# Shaping a nanobody against a bacterial DUF2283 protein

A lone phenylalanine is the only aromatic residue at this site on a bacterial DUF2283 domain-containing protein. It sits among isoleucines and leucines, with a few charged side chains nearby. The binder is a nanobody, numbered sequentially rather than by an antibody scheme. All structures and binding effects here come from prediction, and none from laboratory testing.

Target: MKPQVKYNKNSNILSIKLSKKKSVDSEIKGNIVIDFDENGEIVNIEIMKINLNEFAKIQKLASLRDLVKV

Starting nanobody: QVQLQESGGGLVQPGGSLRLSCAASGSISDLVAIGWYRQDPGKGRELVALIILQIYIYYAGSVKGRFTISRDNAKNTVYLEMSSLKPEDTAVYYCNANKLSEDVGRQRFWGQGTQVTVSS

Predicted starting complex, target first:
Amino acid sequence: MKPQVKYNKNSNILSIKLSKKKSVDSEIKGNIVIDFDENGEIVNIEIMKINLNEFAKIQKLASLRDLVKV
Amino acid sequence: QVQLQESGGGLVQPGGSLRLSCAASGSISDLVAIGWYRQDPGKGRELVALIILQIYIYYAGSVKGRFTISRDNAKNTVYLEMSSLKPEDTAVYYCNANKLSEDVGRQRFWGQGTQVTVSS
Repeated sequence: MKPQVKYNKNSNILSIKLSKKKSVDSEIKGNIVIDFDENGEIVNIEIMKINLNEFAKIQKLASLRDLVKV
Repeated sequence: QVQLQESGGGLVQPGGSLRLSCAASGSISDLVAIGWYRQDPGKGRELVALIILQIYIYYAGSVKGRFTISRDNAKNTVYLEMSSLKPEDTAVYYCNANKLSEDVGRQRFWGQGTQVTVSS
């Protein structure tokens, strides 16, 4: 599975999928959720409460521009 | 390929402080996530601190308020400033970087680790 970055403007959530392995544990800290596999490695990152202005700043990061789907 | 080299580990007393550095051999500006894991022998890895998309910061609950992660893009270096250290913080600390691209997918890079030992 190719990794992907998605922004859902209706929910204001940015998701970063880093692995297709099964998530077995999650940590929630503030507006960040990180899902972990059985080895403690990151499967998915969600960042909540990202409004359009904040998302626009993320899109301007040249290294991430080609990875973001809306 | 990005190579990561940790430094700054050592032996400290409870309540002490250390600053870890992770020097990268290449640009860190195109990483989606870079930060620190730690691991004791016989245990799984624990994510300690992470910089996400250059601007969001995560800390594990066990270290929040005591550890600070930062980055210097000009030096391609990430730091972990640790204070109020406890014996439970004893571990090998690994720098970890994640890069995403449409062509290659996920690339993950690990350093060799630096030992932090907190004991009286």

Each design edits the parent, meaning the best design so far. Edited positions always belong to the nanobody, and target residues are marked as such.

## CDR2 and the neighbouring loops

What happens with Ile52 to Thr and Leu53 to Ile?

Result: Predicted affinity is much lower. In the parent, these CDR2 residues cover target Ile32, Ile45 and Ile47, and target Ile16, Ile58 and Leu64, respectively. The edited design has no reliable placement. Polar threonine may suit this oily surface poorly, but the edits cannot be separated.

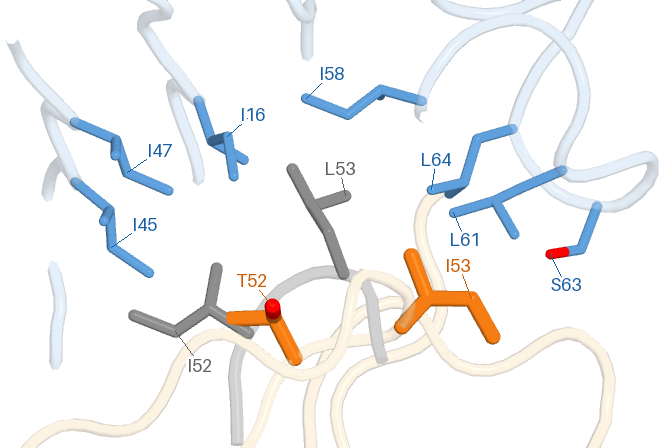
Ile52 to Thr and Leu53 to Ile, laid onto the parent's pose near target Ile16, Ile45 and Ile47, with old side chains gray, new ones orange and target residues blue. Only one of the repeated predictions is pictured each time, with dashes for its possible hydrogen bonds; only those that persist from model to model count as bonds in the text.

How does Tyr56 to Val fare?

Result: The modelled interaction gets weaker. This CDR2 tyrosine spans target Ile47, Ile50 and Ile58, whereas valine keeps only Ile47 and picks up Ile32. Reach probably matters here as well as hydrophobicity.

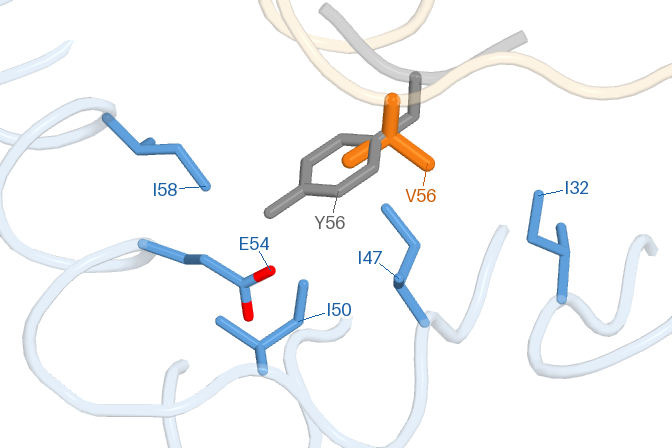
Tyr56 to Val beside target Ile32, Ile47, Ile50 and Ile58.

What follows from Val32 to Tyr, Ile55 to Arg, Lys99 to Leu and Arg106 to Tyr?

Result: The set is predicted to be very harmful. Tyr32 in CDR1 gains hydrophobic contacts, and position 99 stays out of steady contact. Arg55 pairs with target Glu54 but approaches the like charge of target Lys57, while Tyr106 in CDR3 loses a hydrogen bond to the backbone of target Leu18. Either cost might outweigh the added packing.

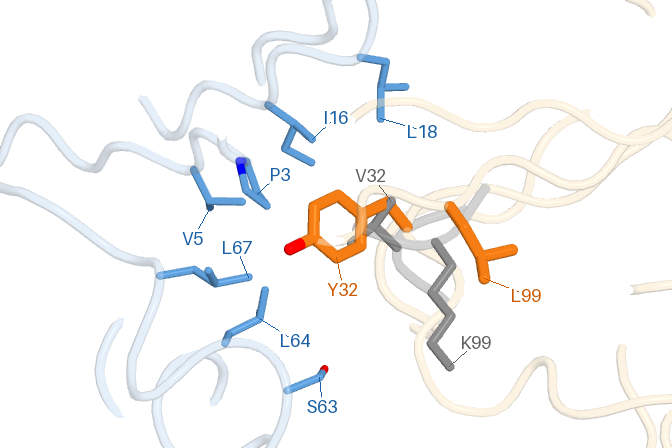
Val32 to Tyr and Lys99 to Leu, with target Val5, Ile16, Leu18 and Leu64.

What about Ile52 to Leu with Arg106 to Tyr?

Result: Predicted affinity is lower. Leu52 holds target Ile45 but lets go of target Ile32 and Ile47, suggesting that isoleucine's branching fits these strands better. The backbone bond from position 106 also disappears, so the blame may be shared.

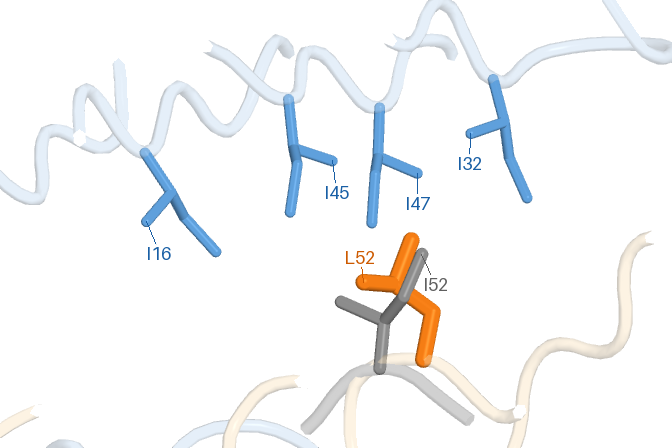
Ile52 to Leu near target Ile32, Ile45 and Ile47.

## CDR1 and the target's hydrophobic face

What does Ala33 to Leu do?

Result: The modelled interaction gets stronger, and this design becomes the parent. Alanine makes no lasting contact from this CDR1 position, while leucine reaches target Ile45. It probably fills spare room against the strand.

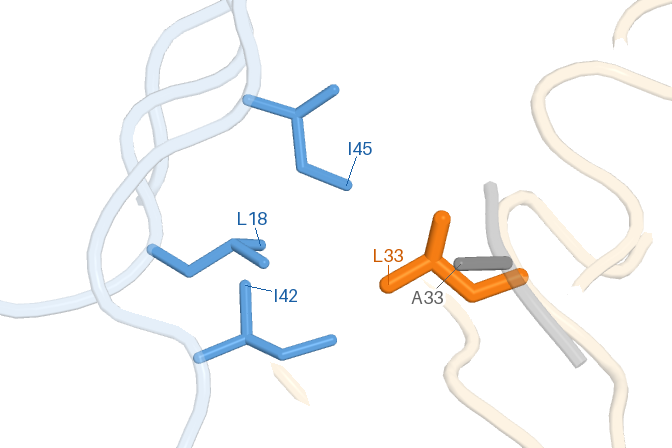
Ala33 to Leu with target Leu18, Ile42 and Ile45.

How do Ile34 to Leu and Leu53 to Ile work together?

Result: The pair is predicted to be helpful and is carried forward. Position 34 has no steady target contact either way. Position 53 keeps target Leu64 and trades target Ile16 for Ile58 and Leu61. Neither edit can claim the gain alone, but isoleucine is evidently tolerated at 53, which casts suspicion on Thr52 in the first design.

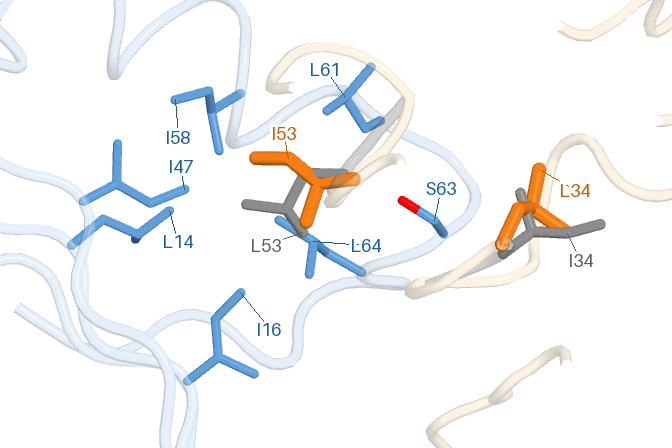
Leu53 to Ile and Ile34 to Leu, near target Ile16, Ile58, Leu61 and Leu64.

What comes of Val32 to Gln and Arg106 to Tyr?

Result: Predicted affinity is lower. Gln32 adds a hydrogen bond to target Ser63, but Tyr106 gives up arginine's bonds to the backbone of target Leu18 and Ile42. Tyrosine still rests against Leu18, yet probably cannot replace arginine's several hydrogen-bond donors.

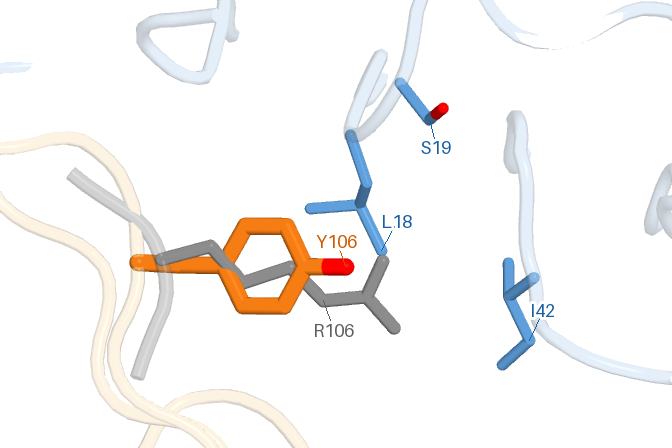
Arg106 to Tyr beside target Leu18, Ser19 and Ile42.

## The CDR2 tyrosines

What is the effect of Tyr56 to Val, Tyr58 to Lys, Arg106 to Tyr and Arg108 to Lys?

Result: The modelled interaction gets far weaker. Lys58 forms salt bridges with target Asp25 and Glu27, and Lys108 preserves the one to target Glu41. However, the pose shifts, position 56 abandons target Ile47, Ile50 and Ile58, and the backbone bonds from 106 vanish. The new charge pairs apparently cannot cover these losses.

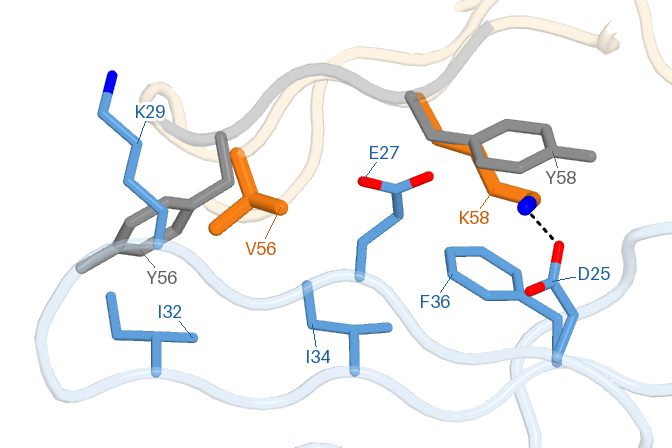
Tyr58 to Lys and Tyr56 to Val near target Asp25, Glu27, Ile32 and Ile34, with the old binder laid onto the new pose.

And Leu50 to Ala, Ile55 to Asn, Tyr56 to Gly and Tyr58 to Leu?

Result: Predicted affinity is far lower, and no trustworthy pose emerges. These edits strip much of CDR2's hydrophobic surface, including Tyr56 and the ring of Tyr58, which lies against target Glu27, Lys29 and Ile34. Too little packing may remain to seat the loop.

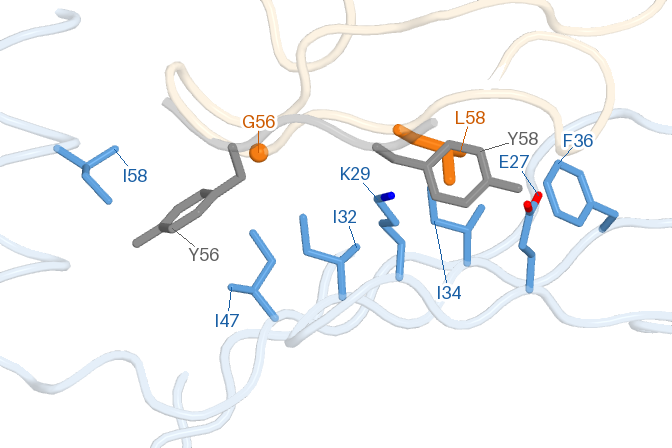
Tyr58 to Leu and Tyr56 to Gly, with target Glu27, Lys29, Ile34 and Ile47.

## CDR1 and CDR3

What happens with Ser29 to Met, Asp30 to Val, Leu100 to Trp and Gly105 to Asn?

Result: Together they are predicted to be strongly harmful. Trp100 adds target Ile16 and Leu67 to leucine's partners, target Pro3 and Leu18, and Met29 bonds backbone to backbone with target Ser63. Asn105 only grazes the target, Val30 loses target Ala62, and Arg106 loses its bond to target Leu18. The bulky tryptophan may unsettle CDR3.

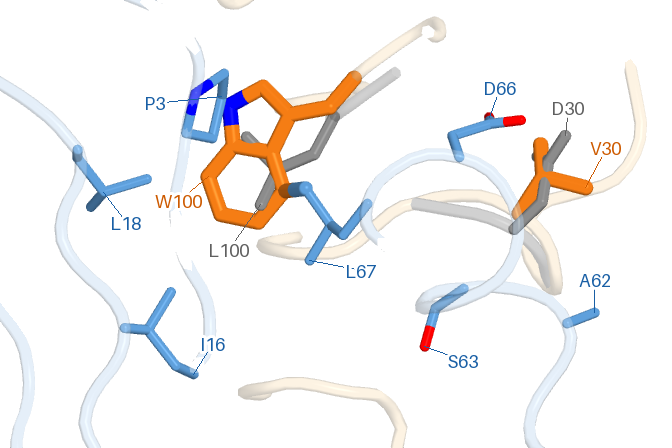
Leu100 to Trp and Asp30 to Val, near target Pro3, Leu18, Ala62 and Leu67.

What does Ser29 to Asp do alone?

Result: It is predicted to be harmless, with no clear gain, so the parent stays. Both residues merely brush target Ala62 and Ser63, which suggests this rim position can accommodate a charge.

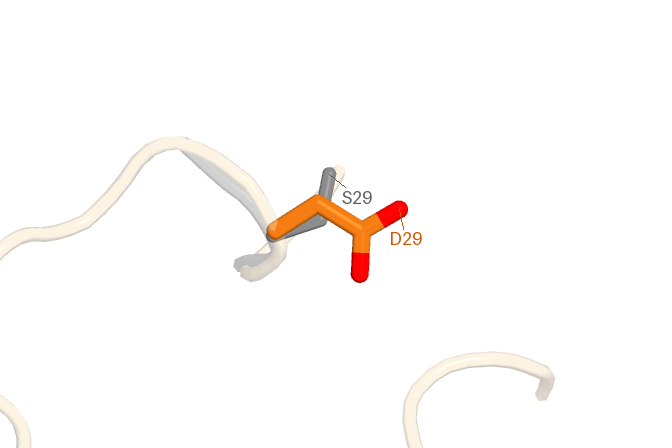
Ser29 to Asp, with no target residue close enough to be drawn.

How about Val32 to Tyr, Leu33 to Ile, Tyr59 to Gln and Leu100 to Met?

Result: The modelled interaction gets much weaker. Tyr32 gains packing and a bond to the backbone of target Ser63, while position 59 remains peripheral. Ile33 scarcely reaches target Ile45, and Met100 exchanges target Leu18 for Ile16. Loosening the two leucine contacts could explain the drop.

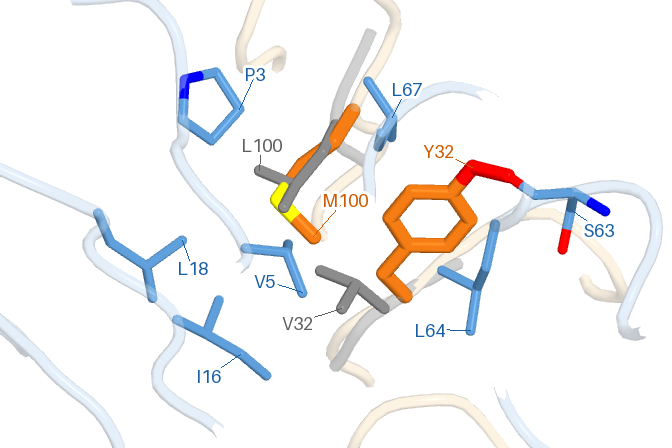
Leu100 to Met and Val32 to Tyr, with target Ile16, Leu18, Ser63 and Leu64.

Where does Leu33 to Tyr lead?

Result: Predicted affinity is sharply lower. Tyrosine keeps target Ile45 and adds target Leu18 and Ile42, so the contacts alone do not explain it. The ring may crowd the space or bury its hydroxyl without a partner.

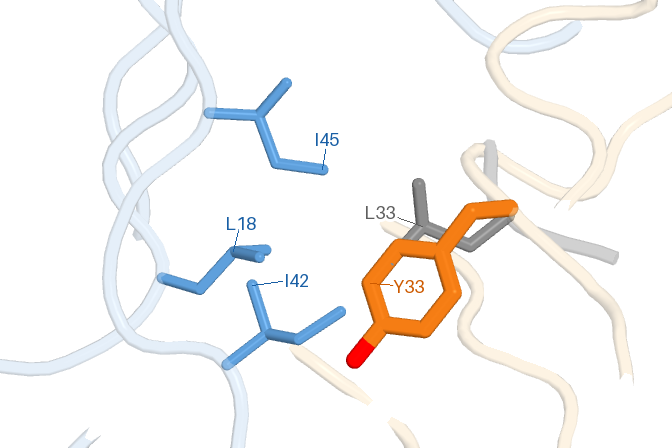
Leu33 to Tyr among target Leu18, Ile42 and Ile45.

What of Leu31 to Ser, Leu33 to Gln, Tyr58 to Phe and Ser101 to Arg?

Result: This combination is predicted to be very harmful. Positions 31 and 101 have little contact before or after. Gln33 leaves target Ile45 for Ile42, and Phe58 leaves target Glu27 for Ile32. A polar amide on the oily face is one plausible cause, though it is not isolated.

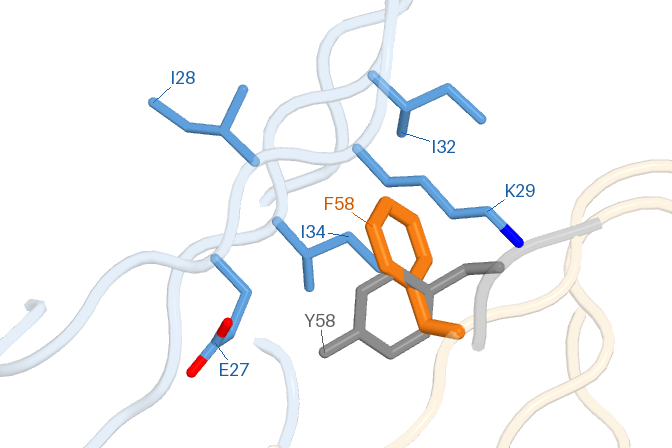
Tyr58 to Phe near target Glu27, Lys29, Ile32 and Ile34.

What does Leu33 to Ala do in this parent?

Result: The modelled interaction gets weaker. Contact with target Ile45 disappears, mirroring the earlier opposite edit and supporting a direct contribution from leucine.

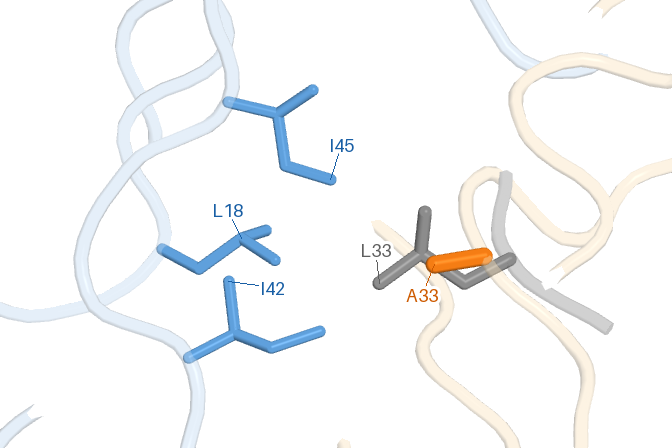
Leu33 to Ala with target Leu18, Ile42 and Ile45.

## Position 53 and the rim

How do Ser29 to Asp, Ile53 to Leu, Val104 to Arg and Arg108 to Lys fare?

Result: Predicted affinity is higher, making this the new parent. Leu53 keeps target Leu64 and turns from target Ile58 and Leu61 toward Leu14 and Ile16, while the nanobody's Ile55 now meets target Lys57 and Ile58. Lys108 retains the bridge to target Glu41, Asp29 stays marginal, and Arg104 makes no steady contact. CDR2 may sit better, but no single edit is shown to be responsible.

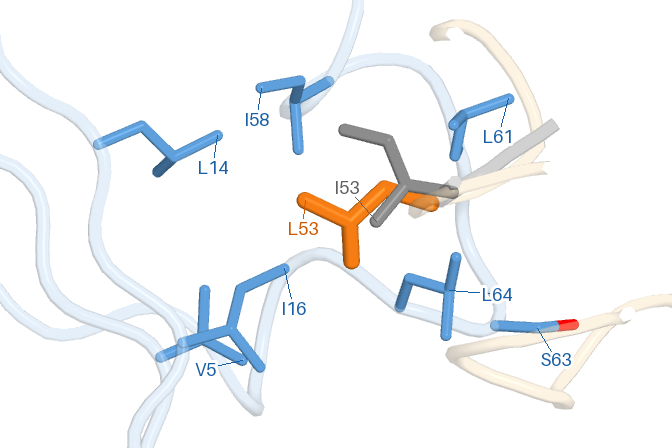
Ile53 to Leu amid target Leu14, Ile16, Ile58 and Leu64.

What happens with Leu53 to Phe?

Result: The modelled interaction gets far weaker. Phenylalanine keeps leucine's partners and adds target Ile58 and Leu61, but the nanobody's Ile55 loses those same residues and its Gln54 loses target Leu64. The ring seems to displace its neighbours.

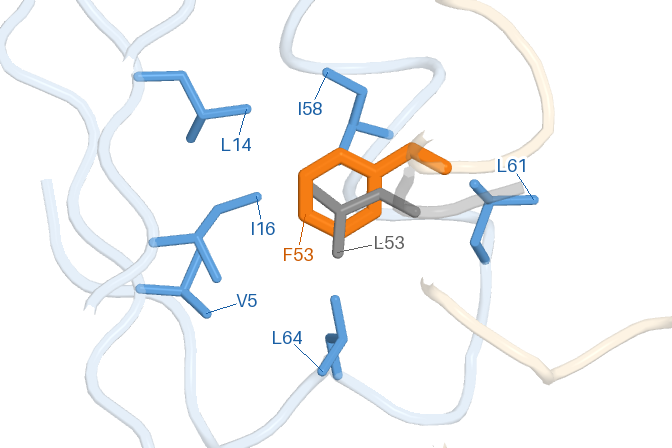
Leu53 to Phe with target Leu14, Ile16, Ile58, Leu61 and Leu64.

## What the target wants

The best design carries Ser29 to Asp, Ala33 to Leu, Ile34 to Leu, Val104 to Arg and Arg108 to Lys, with position 53 back at leucine. Its predicted affinity is far higher than the starting nanobody's, and its interface is confidently modelled.

Final nanobody: QVQLQESGGGLVQPGGSLRLSCAASGSIDDLVLLGWYRQDPGKGRELVALIILQIYIYYAGSVKGRFTISRDNAKNTVYLEMSSLKPEDTAVYYCNANKLSEDRGRQKFWGQGTQVTVSS

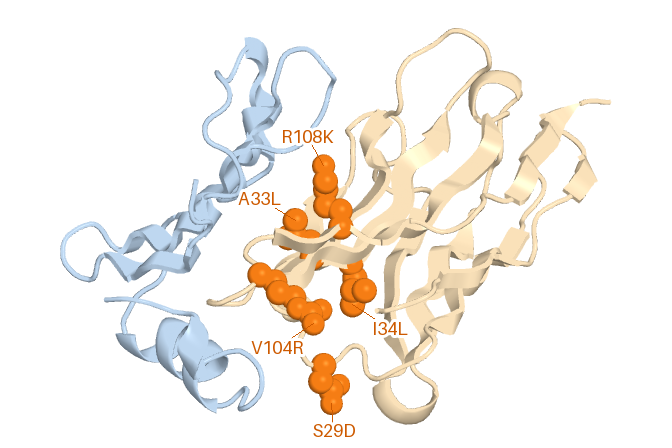
The final complex, with the target pale blue, the nanobody pale orange and side chains that differ from the start as orange spheres.

The predictions favor well-fitted hydrophobic side chains: leucine at 33 against target Ile45, leucine or isoleucine at 53 beside target Leu64, and tyrosine's reach at 56 across target Ile47, Ile50 and Ile58. Evidence from combined edits also supports keeping Ile52, Ile55, Tyr58 and Leu100. Framework Leu47, never edited, covers the target's lone aromatic, Phe36.

Among polar contacts, they favor Arg106 bonding to the target backbone and a positive residue at 108 facing target Glu41. They disfavor aromatic rings at 33 and 53, shrinking 33 or 56, and giving up hydrophobic packing for new salt bridges. Extra contacts appear to help only when the side chain fits the space.